The target is a soluble Rieske-type ferredoxin domain-containing protein from Trypanosoma: MVEKHMYDGWSYERLRQQRNRAHFLLEEPYRFITVLLHHGKLYAIDSPCYHGSGPLGEGQIVDLEDMDTVVTSGDGKLGSSRVPCLRCPWHSYLISIETGELVEVLSVEGTKTGRENQADNDVAEEMPSYPLQHRFGTCGGATHVSRKGVVQRTHQVSLDEATGILTIEVEDEEVMRRRPLPSDKVAGDIKNGALTMQIFDIKARGLE

The starting design is a 68-residue, three-helix minibinder: MKKLIKLLKKIDSKLKGKMSKDQKFEAYQWAKMIIRAIENSSKNPSEEQEKVIKMAEKIIEKIKKKLR

Modelled complex:
């Protein structure tokens, strides 16, 4: 059983103008969810990162080229598949926006370091002294990835362009408790204190 | 909303003291997420929701000043 949360006034253009994302705070169930637009498709994922409550929803969208999975393109040619991920700004964890899986890059090919990804450009413009240490991601060359299981709950989302209604479908709390995911404790339970404690606990983040 | 108010008060208190540049940026990202989430989820914010937005906006302005 799912609950539908409907919001009017939405369009694909509005999402594009907001860095291809929109954050929502659902009241019942109480939950932080981020809606993402990527290559014309909508995704919905818990906003806080499962690992340490980092603001995953503000992370960059990174398209990884998975050399270990072969797909047929529209012209019949074989190619690698794409794995669209969010990169958490805190510890650079990569989370598939399609599945909520933790994705690890195993590639030995070069990754450009020090280069900023497009998803964080507006922050750099607003805050020029912003530290860059969590902006590095995979770019260029061939990439080998390992999918380490689902850690971040994803949700169904749709947009009716004729009405401008964006619908987020969240599973019943009973269903989620029977099949728990790590992000449930940070996205839907601020009482856990994980969100609050991680922001202020420098030792837990390894920054001392 | 009370939990968000507690969070924002903790952030504001920490801004008076020792926050690293990383911690300031992380607080900025969370404050931004909170504002956007409330604005997108409520057409007519309640008094508590408006208080949370105002607190988050003040935090963002303080962080911008300290990181310029």
């Amino acid at each position: 059983m799912v609950e539908k949360h409907m919001y009017d006034g939405w369009s694909y253009e509005r999402l594009r103008q907001q860095r291809n994302r929109a954050h929502f705070l659902l009241e019942e169930p109480y939950r932080f969810i981020t809606v993402l637009l990527h290559h014309g498709k909508l995704y919905a994922i818990d906003s806080p990162c499962y690992h340490g409550s980092g603001p995953l929803g503000e992370g960059q969208i990174v398209d990884l080229e998975d050399m270990d999975t072969v797909v047929t393109s529209g012209d019949g040619k074989l190619g690698s598949s794409r794995v669209p991920c969010l990169r958490c700004p805190w510890h650079s964890y990569l989370i598939s926006i399609e599945t909520g899986e933790l994705v690890e890059v195993l590639s030995v090919e070069g990754t450009k370091t020090g280069r900023e990804n497009q998803a964080d450009n507006d922050v750099a413009e607003e805050m020029p002294s912003y530290p860059l240490q969590h902006r590095f991601g995979t770019c260029g060359g061939a990439t080998h990835v390992s999918r380490k299981g689902v850690v971040q709950r994803t949700h169904q989302v749709s947009l009716d362009e004729a009405t401008g209604i964006l619908t987020i479908e969240v599973e019943d709390e009973e269903v989620m408790r029977r099949r728990p995911l790590p992000s449930d404790k940070v996205a839907g339970d601020i009482k856990n204190g994980a969100l609050t404690m991680q922001i202020f606990d420098i030792k837990a983040r390894g920054l001392e | 909303m009370k939990k968000l108010i507690k969070l924002l008060k903790k952030i504001d208190s920490k801004l008076k003291g020792k926050m690293s540049k990383d911690q300031k940026f992380e607080a900025y990202q969370w404050a931004k997420m909170i504002i956007r989430a409330i604005e997108n989820s409520s057409k007519n914010p309640s008094e508590e929701q408006e208080k949370v937005i105002k607190m988050a906006e003040k935090i963002i302005e303080k962080i911008k000043k300290k990181l310029r």

The binder's second helix lies across a largely nonpolar site formed by target His23, Phe32, Pro48, Pro55 and Trp90, beside acidic Glu58 and Asp122. Target Val123, Met127 and Tyr130 form one flank, while Ile190 and Phe200 meet the binder's first helix. All structures and binding outcomes here are computed predictions, not measurements. Each step changes the reference, meaning the best binder so far.

## Step 1: Trp30Leu, Lys32Glu, Met33Lys

Binder Trp30 and Met33 both cover target Phe32 and Pro55, and Lys32 pairs with target Glu58 and Asp122. The predicted effect of these changes is strongly unfavorable for binding. The binder shifts, bringing Leu30 against target Phe200 and Lys33 into a salt bridge with target Glu58, while Glu32 has no stable partner. Lost nonpolar packing and acid–acid repulsion probably both contribute.

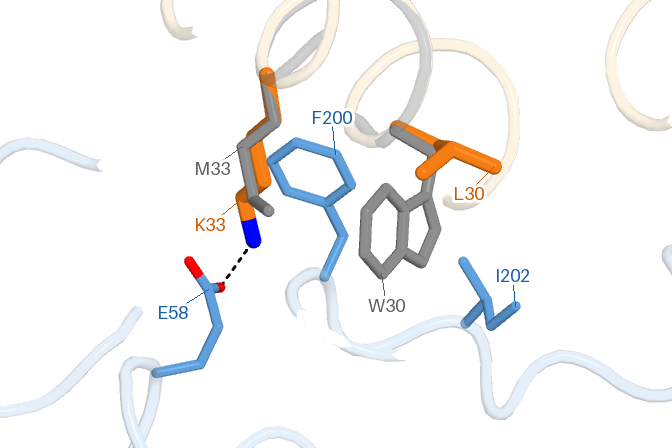
Trp30Leu and Met33Lys near target Glu58, Phe200 and Ile202 (blue), with the old binder overlaid on the new pose, old side chains gray and new ones orange. Each close-up shows one of several predicted models, with close polar atoms joined by dashes; some don't hold up in repeat predictions, and the text doesn't count them.

## Step 2: Lys21His, Phe25Ile

Binder Lys21 touches target Pro131, and Phe25 rests against target Val123, Met127 and Tyr130. The variant's predicted binding parallels that of the reference, which is retained. His21 disengages, and Ile25 meets target Ser129 and Tyr130. New hydrogen bonds elsewhere may offset the lost packing.

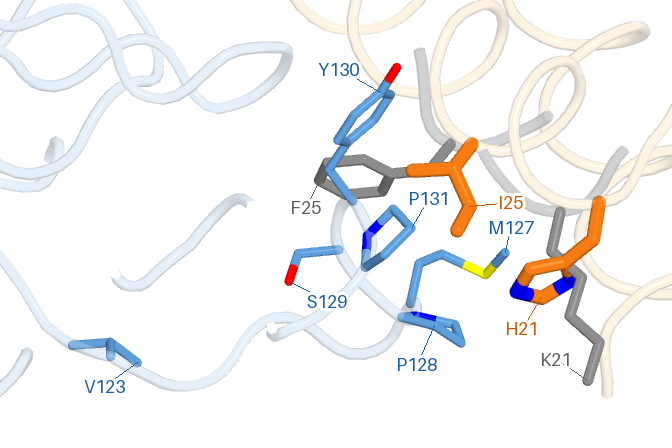
Phe25Ile and Lys21His near target Val123, Met127, Tyr130 and Pro131.

## Step 3: Gln23Leu, Ser41Asp

Binder Gln23 grazes target Phe200 and Arg205, and Ser41 hydrogen-bonds to the backbone of target Leu25. In this variant, predicted recognition of the target is much poorer. Leu23 reaches target Lys203 and Leu207, but Asp41 loses the backbone bond, perhaps because a carboxylate cannot donate hydrogen as a hydroxyl can.

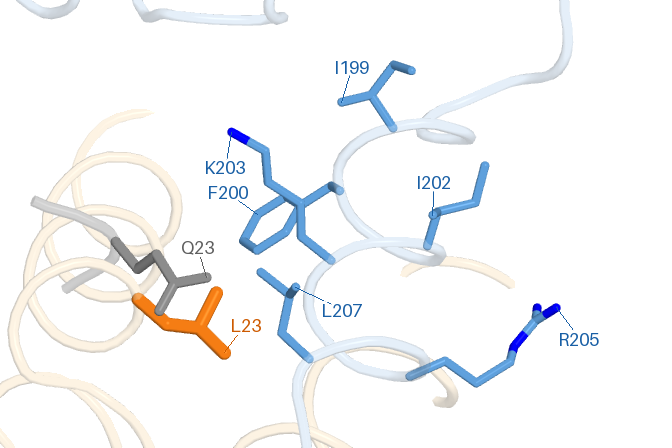
Gln23Leu near target Phe200, Lys203, Arg205 and Leu207.

## Step 4: Met33Gln, Leu67Phe

Binder Met33 sits among target His23, Phe32, Ser47, Pro55 and Glu58, while Leu67, on helix 3, touches target Met127 and Ser129. Compared with the reference, this binder shows a loss of predicted affinity. Phe67 adds target Tyr130, but Gln33 keeps only His23 and Pro55, suggesting that an amide fills this pocket poorly.

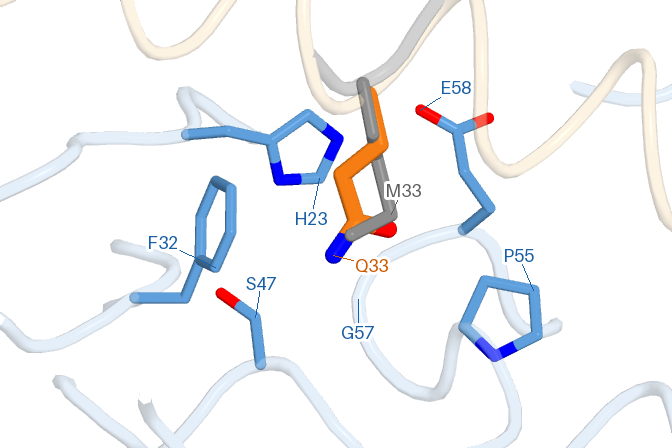
Met33Gln near target His23, Phe32 and Pro55.

## Step 5: Tyr28Val, Met33Leu, Ser41Phe

Binder Tyr28 and Ser41 hydrogen-bond to target Glu126 and Leu25 respectively, and Met33 fills its pocket. Given these changes, the binder is expected to bind far worse. No reliable pose emerges, so contacts cannot explain the result, although both hydrogen-bonding hydroxyls are gone.

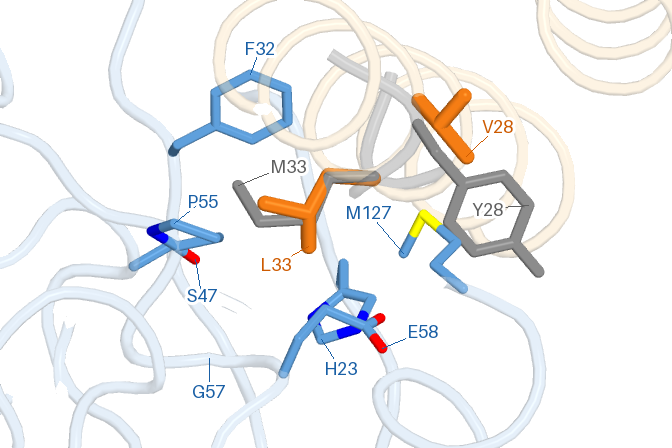
Met33Leu and Tyr28Val with target His23, Phe32, Pro55 and Met127.

## Step 6: Gln29Met, Ser42Tyr

Binder Gln29 lies against target Pro55, Glu58 and Pro89, while loop residue Ser42 has no lasting contact. The predicted effect is favorable for binding, and the variant becomes the reference. Met29 keeps the same neighbors and may suit the nonpolar proline rings better. Tyr42 touches target Glu27 and hydrogen-bonds to the target's Leu25 backbone. Either change could account for the gain.

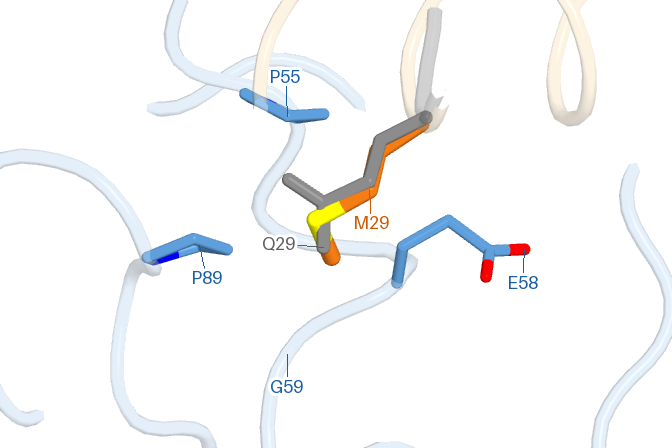
Gln29Met near target Pro55, Glu58 and Pro89.

## Step 7: Met1Phe, Leu7Val, Met33Ser

Binder Met1 brushes target Leu25, Leu7 skims target Leu195, and Met33 occupies its pocket. The variant's predicted binding falls far short of the reference. Phe1 and Val7 settle against those neighbors, and Ser33 hydrogen-bonds to target Glu58, but the pose shifts and binder Lys32 loses its salt bridge. Serine is probably too small to replace methionine's packing.

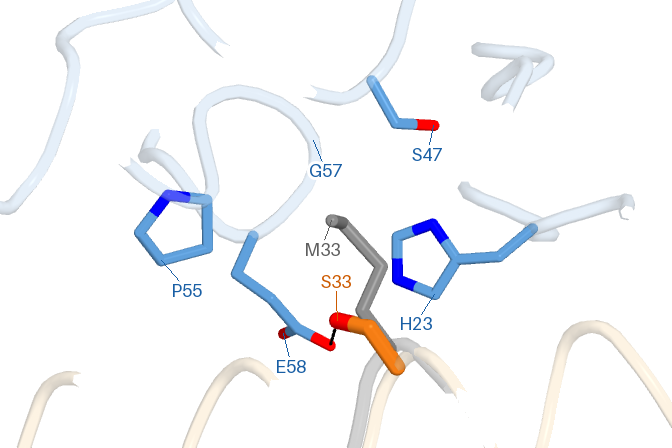
Met33Ser near target His23, Pro55 and Glu58.

## Step 8: Lys14Arg, Arg36Tyr

Binder Lys14 contacts target Phe200, and Arg36 contacts target His23. Predicted recognition is intact but no better, so the reference stands. Arg14 adds a hydrogen bond to the backbone of target Ile199, and Tyr36 keeps the histidine contact. Losses elsewhere, including binder Tyr42's backbone bond, may cancel any benefit.

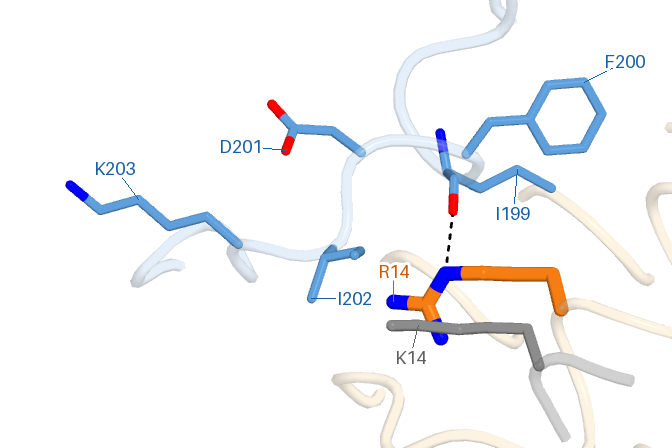
Lys14Arg near target Ile199 and Phe200.

## Step 9: Leu7Phe, Gln23Lys, Ile38Pro

Binder Leu7 and Ile38 only graze target Leu195 and Leu25 respectively, and Gln23 has no stable partner. Compared with the reference, this binder shows a large loss of predicted affinity. Phe7 meets target Thr196, Lys23 and Pro38 stay unengaged, and binder Trp30 loses target Phe32 and Pro48. Proline, lacking a backbone amide hydrogen, plausibly distorts helix 2.

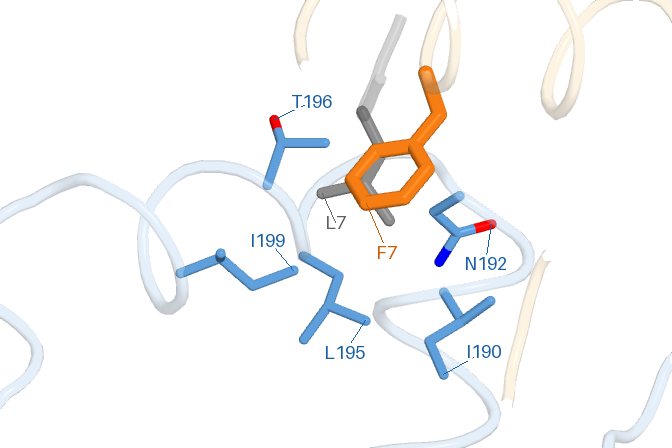
Leu7Phe near target Leu195, Thr196 and Ile199.

## Step 10: Glu26Asn, Lys32Arg, Arg36Gly

Binder Glu26 hydrogen-bonds to target Trp90, Lys32 pairs with target Glu58, and Arg36 touches target His23. Given these changes, the binder is expected to bind better, and it becomes the reference. Asn26 lies against target Pro55 and Trp90, Arg32 bridges to both target Glu58 and Asp122, and Gly36 scarcely reaches the histidine. Arginine's broad charged group may suit the acid pair despite nearby target Arg19, though its contribution is not isolated.

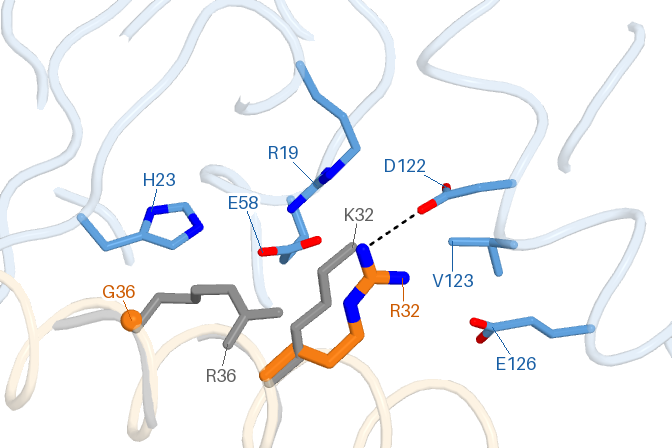
Lys32Arg and Arg36Gly near target Arg19, His23, Glu58 and Asp122.

## Step 11: Ile34Phe, Tyr42Leu

Binder Ile34 rests on target Phe32, and Tyr42 now hydrogen-bonds to target Glu27. In this variant, predicted recognition is much poorer. Phe34 additionally reaches target Leu195 and Ile199, Leu42 cannot make the hydrogen bond, and binder Leu4 leaves target Phe32. Crowding by the new ring or the missing hydroxyl could be responsible.

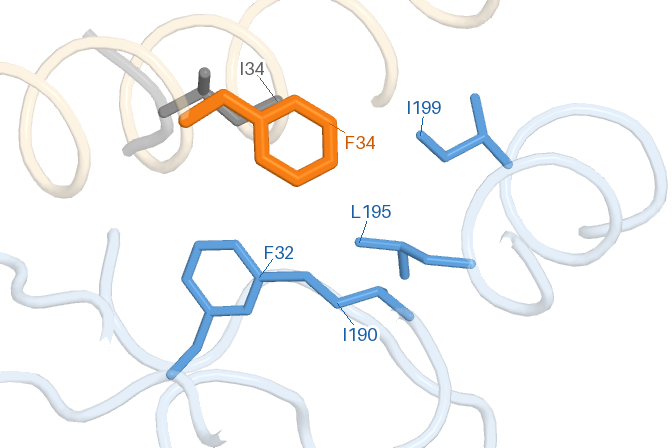
Ile34Phe near target Phe32, Leu195 and Ile199.

## Step 12: Leu7Phe, Lys14Ala

On helix 1, binder Leu7 touches target Leu195 and Lys14 touches target Phe200. The predicted effect is neutral for binding, and the reference stays. Both contacts persist, and Phe7 adds target Ile199. This tolerance suggests that Leu7Phe is not the main problem in step 9, although the background differs.

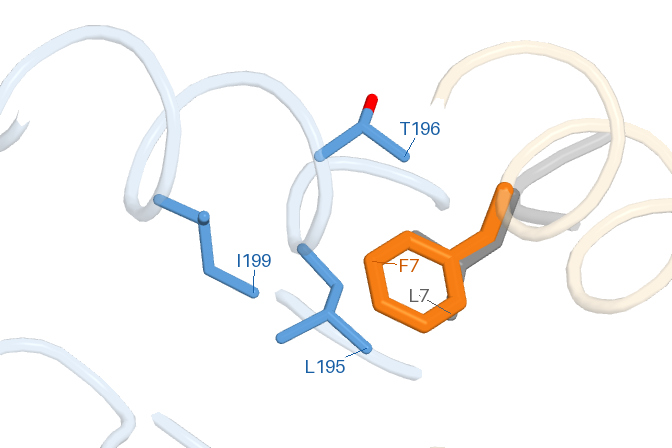
Leu7Phe beside target Leu195, Thr196 and Ile199.

## Step 13: Glu47Lys, Lys54Glu

Binder Glu47 and Lys54, on helix 3, make no lasting contact with the target. The variant's predicted binding parallels that of the reference, which is kept. Neither new residue engages the target, which probably explains why reversing these charges matters little.

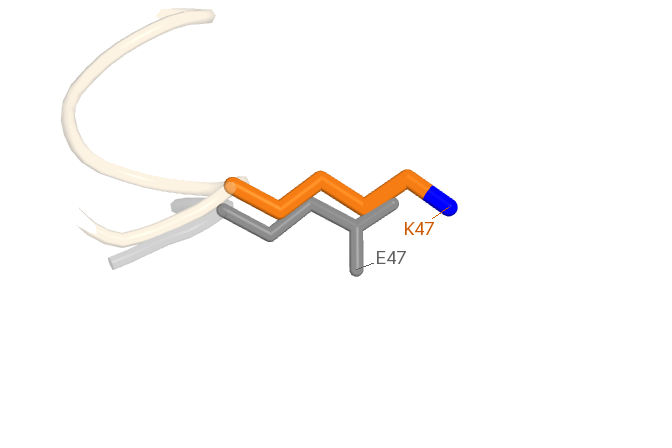
Glu47Lys, with no target residue near enough to draw.

## Step 14: Met29Lys, Asn40Met, Arg68Asn

Binder Met29 contacts target Pro55, Glu58 and Val123, Asn40 hydrogen-bonds to target Arg14 and the His23 backbone, and Arg68 brushes target Ser129. Predicted recognition is much poorer. Lys29 and Asn68 gain hydrogen bonds to the target's Glu58 backbone and Ser129 respectively, while Met40 keeps only its packing on target Trp10 and Phe24. Losing asparagine's bonds and placing charge beside nonpolar surface are both plausible costs.

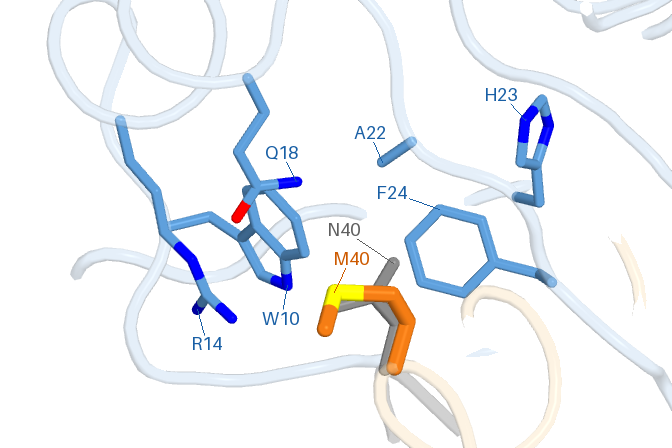
Asn40Met near target Trp10, Arg14, His23 and Phe24.

## Step 15: Asn26Phe, Tyr42Lys, Arg68Gln

Binder Asn26 touches target Pro55 and Trp90, Tyr42 bonds to target Glu27, and Arg68 skims target Glu126 and Ser129. Compared with the reference, this binder shows a loss of predicted affinity. Phe26 extends to target Leu195 and Ile199, Gln68 is unengaged, and Lys42 hardly reaches target Glu27 despite their opposite charges. The added packing apparently fails to compensate for the tyrosine, or is itself disruptive.

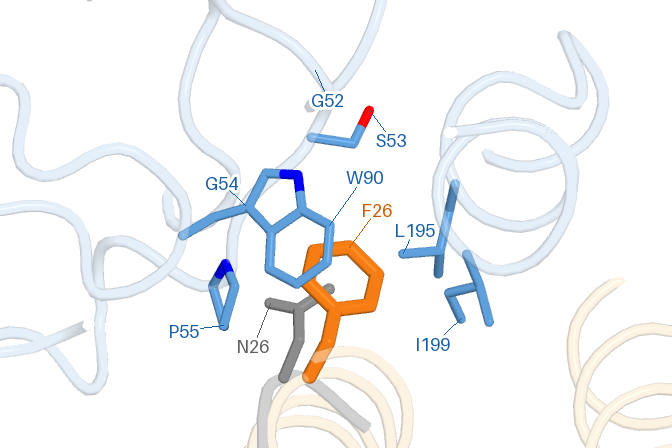
Asn26Phe near target Pro55, Trp90, Leu195 and Ile199.

## Step 16: Lys21Val, Ile34Arg

Binder Lys21 lies against target Tyr130, and Ile34 against target Phe32. Given these changes, the binder is expected to bind worse. Both replacements keep those partners, but binder Leu4 again loses target Phe32. Like phenylalanine, arginine may be too bulky at position 34.

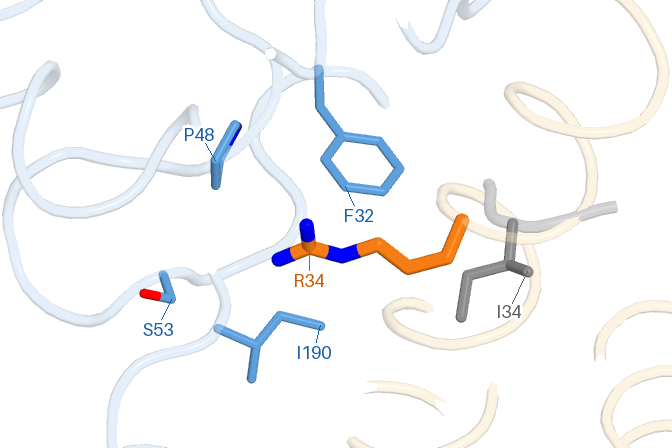
Ile34Arg near target Phe32, Pro48 and Ile190.

## Final design

The best design is the step 10 reference, carrying Glu26Asn, Gln29Met, Lys32Arg, Arg36Gly and Ser42Tyr: MKKLIKLLKKIDSKLKGKMSKDQKFNAYMWARMIIGAIENSYKNPSEEQEKVIKMAEKIIEKIKKKLR

It is predicted to bind far better than the start, with a confidently modelled interface.

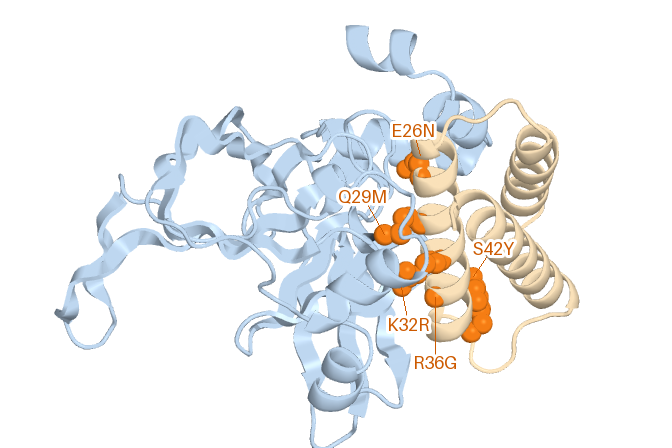
The final complex, with the target pale blue, the binder pale orange and side chains that differ from the start as orange spheres.

## What the target favors

Because every step combines changes, individual preferences remain inferences. The predictions favor an unbroken helix 2 presenting nonpolar Met29, Trp30, Met33 and Ile34 to the surface around target Phe32 and Pro55. Flexible, unbranched methionine appears to matter at binder position 33, where variants with lysine, glutamine, leucine or serine all fare worse.

Around this core, they favor binder Arg32 facing target Glu58 and Asp122, with hydrogen-bonding side chains at Tyr28, Asn40, Ser41 and Tyr42. Binder positions 14, 47 and 54 appear tolerant. The predictions argue against an acid at 32, extra bulk at 34, proline at 38, and trading the hydrogen bonds at 40 to 42 for nonpolar side chains.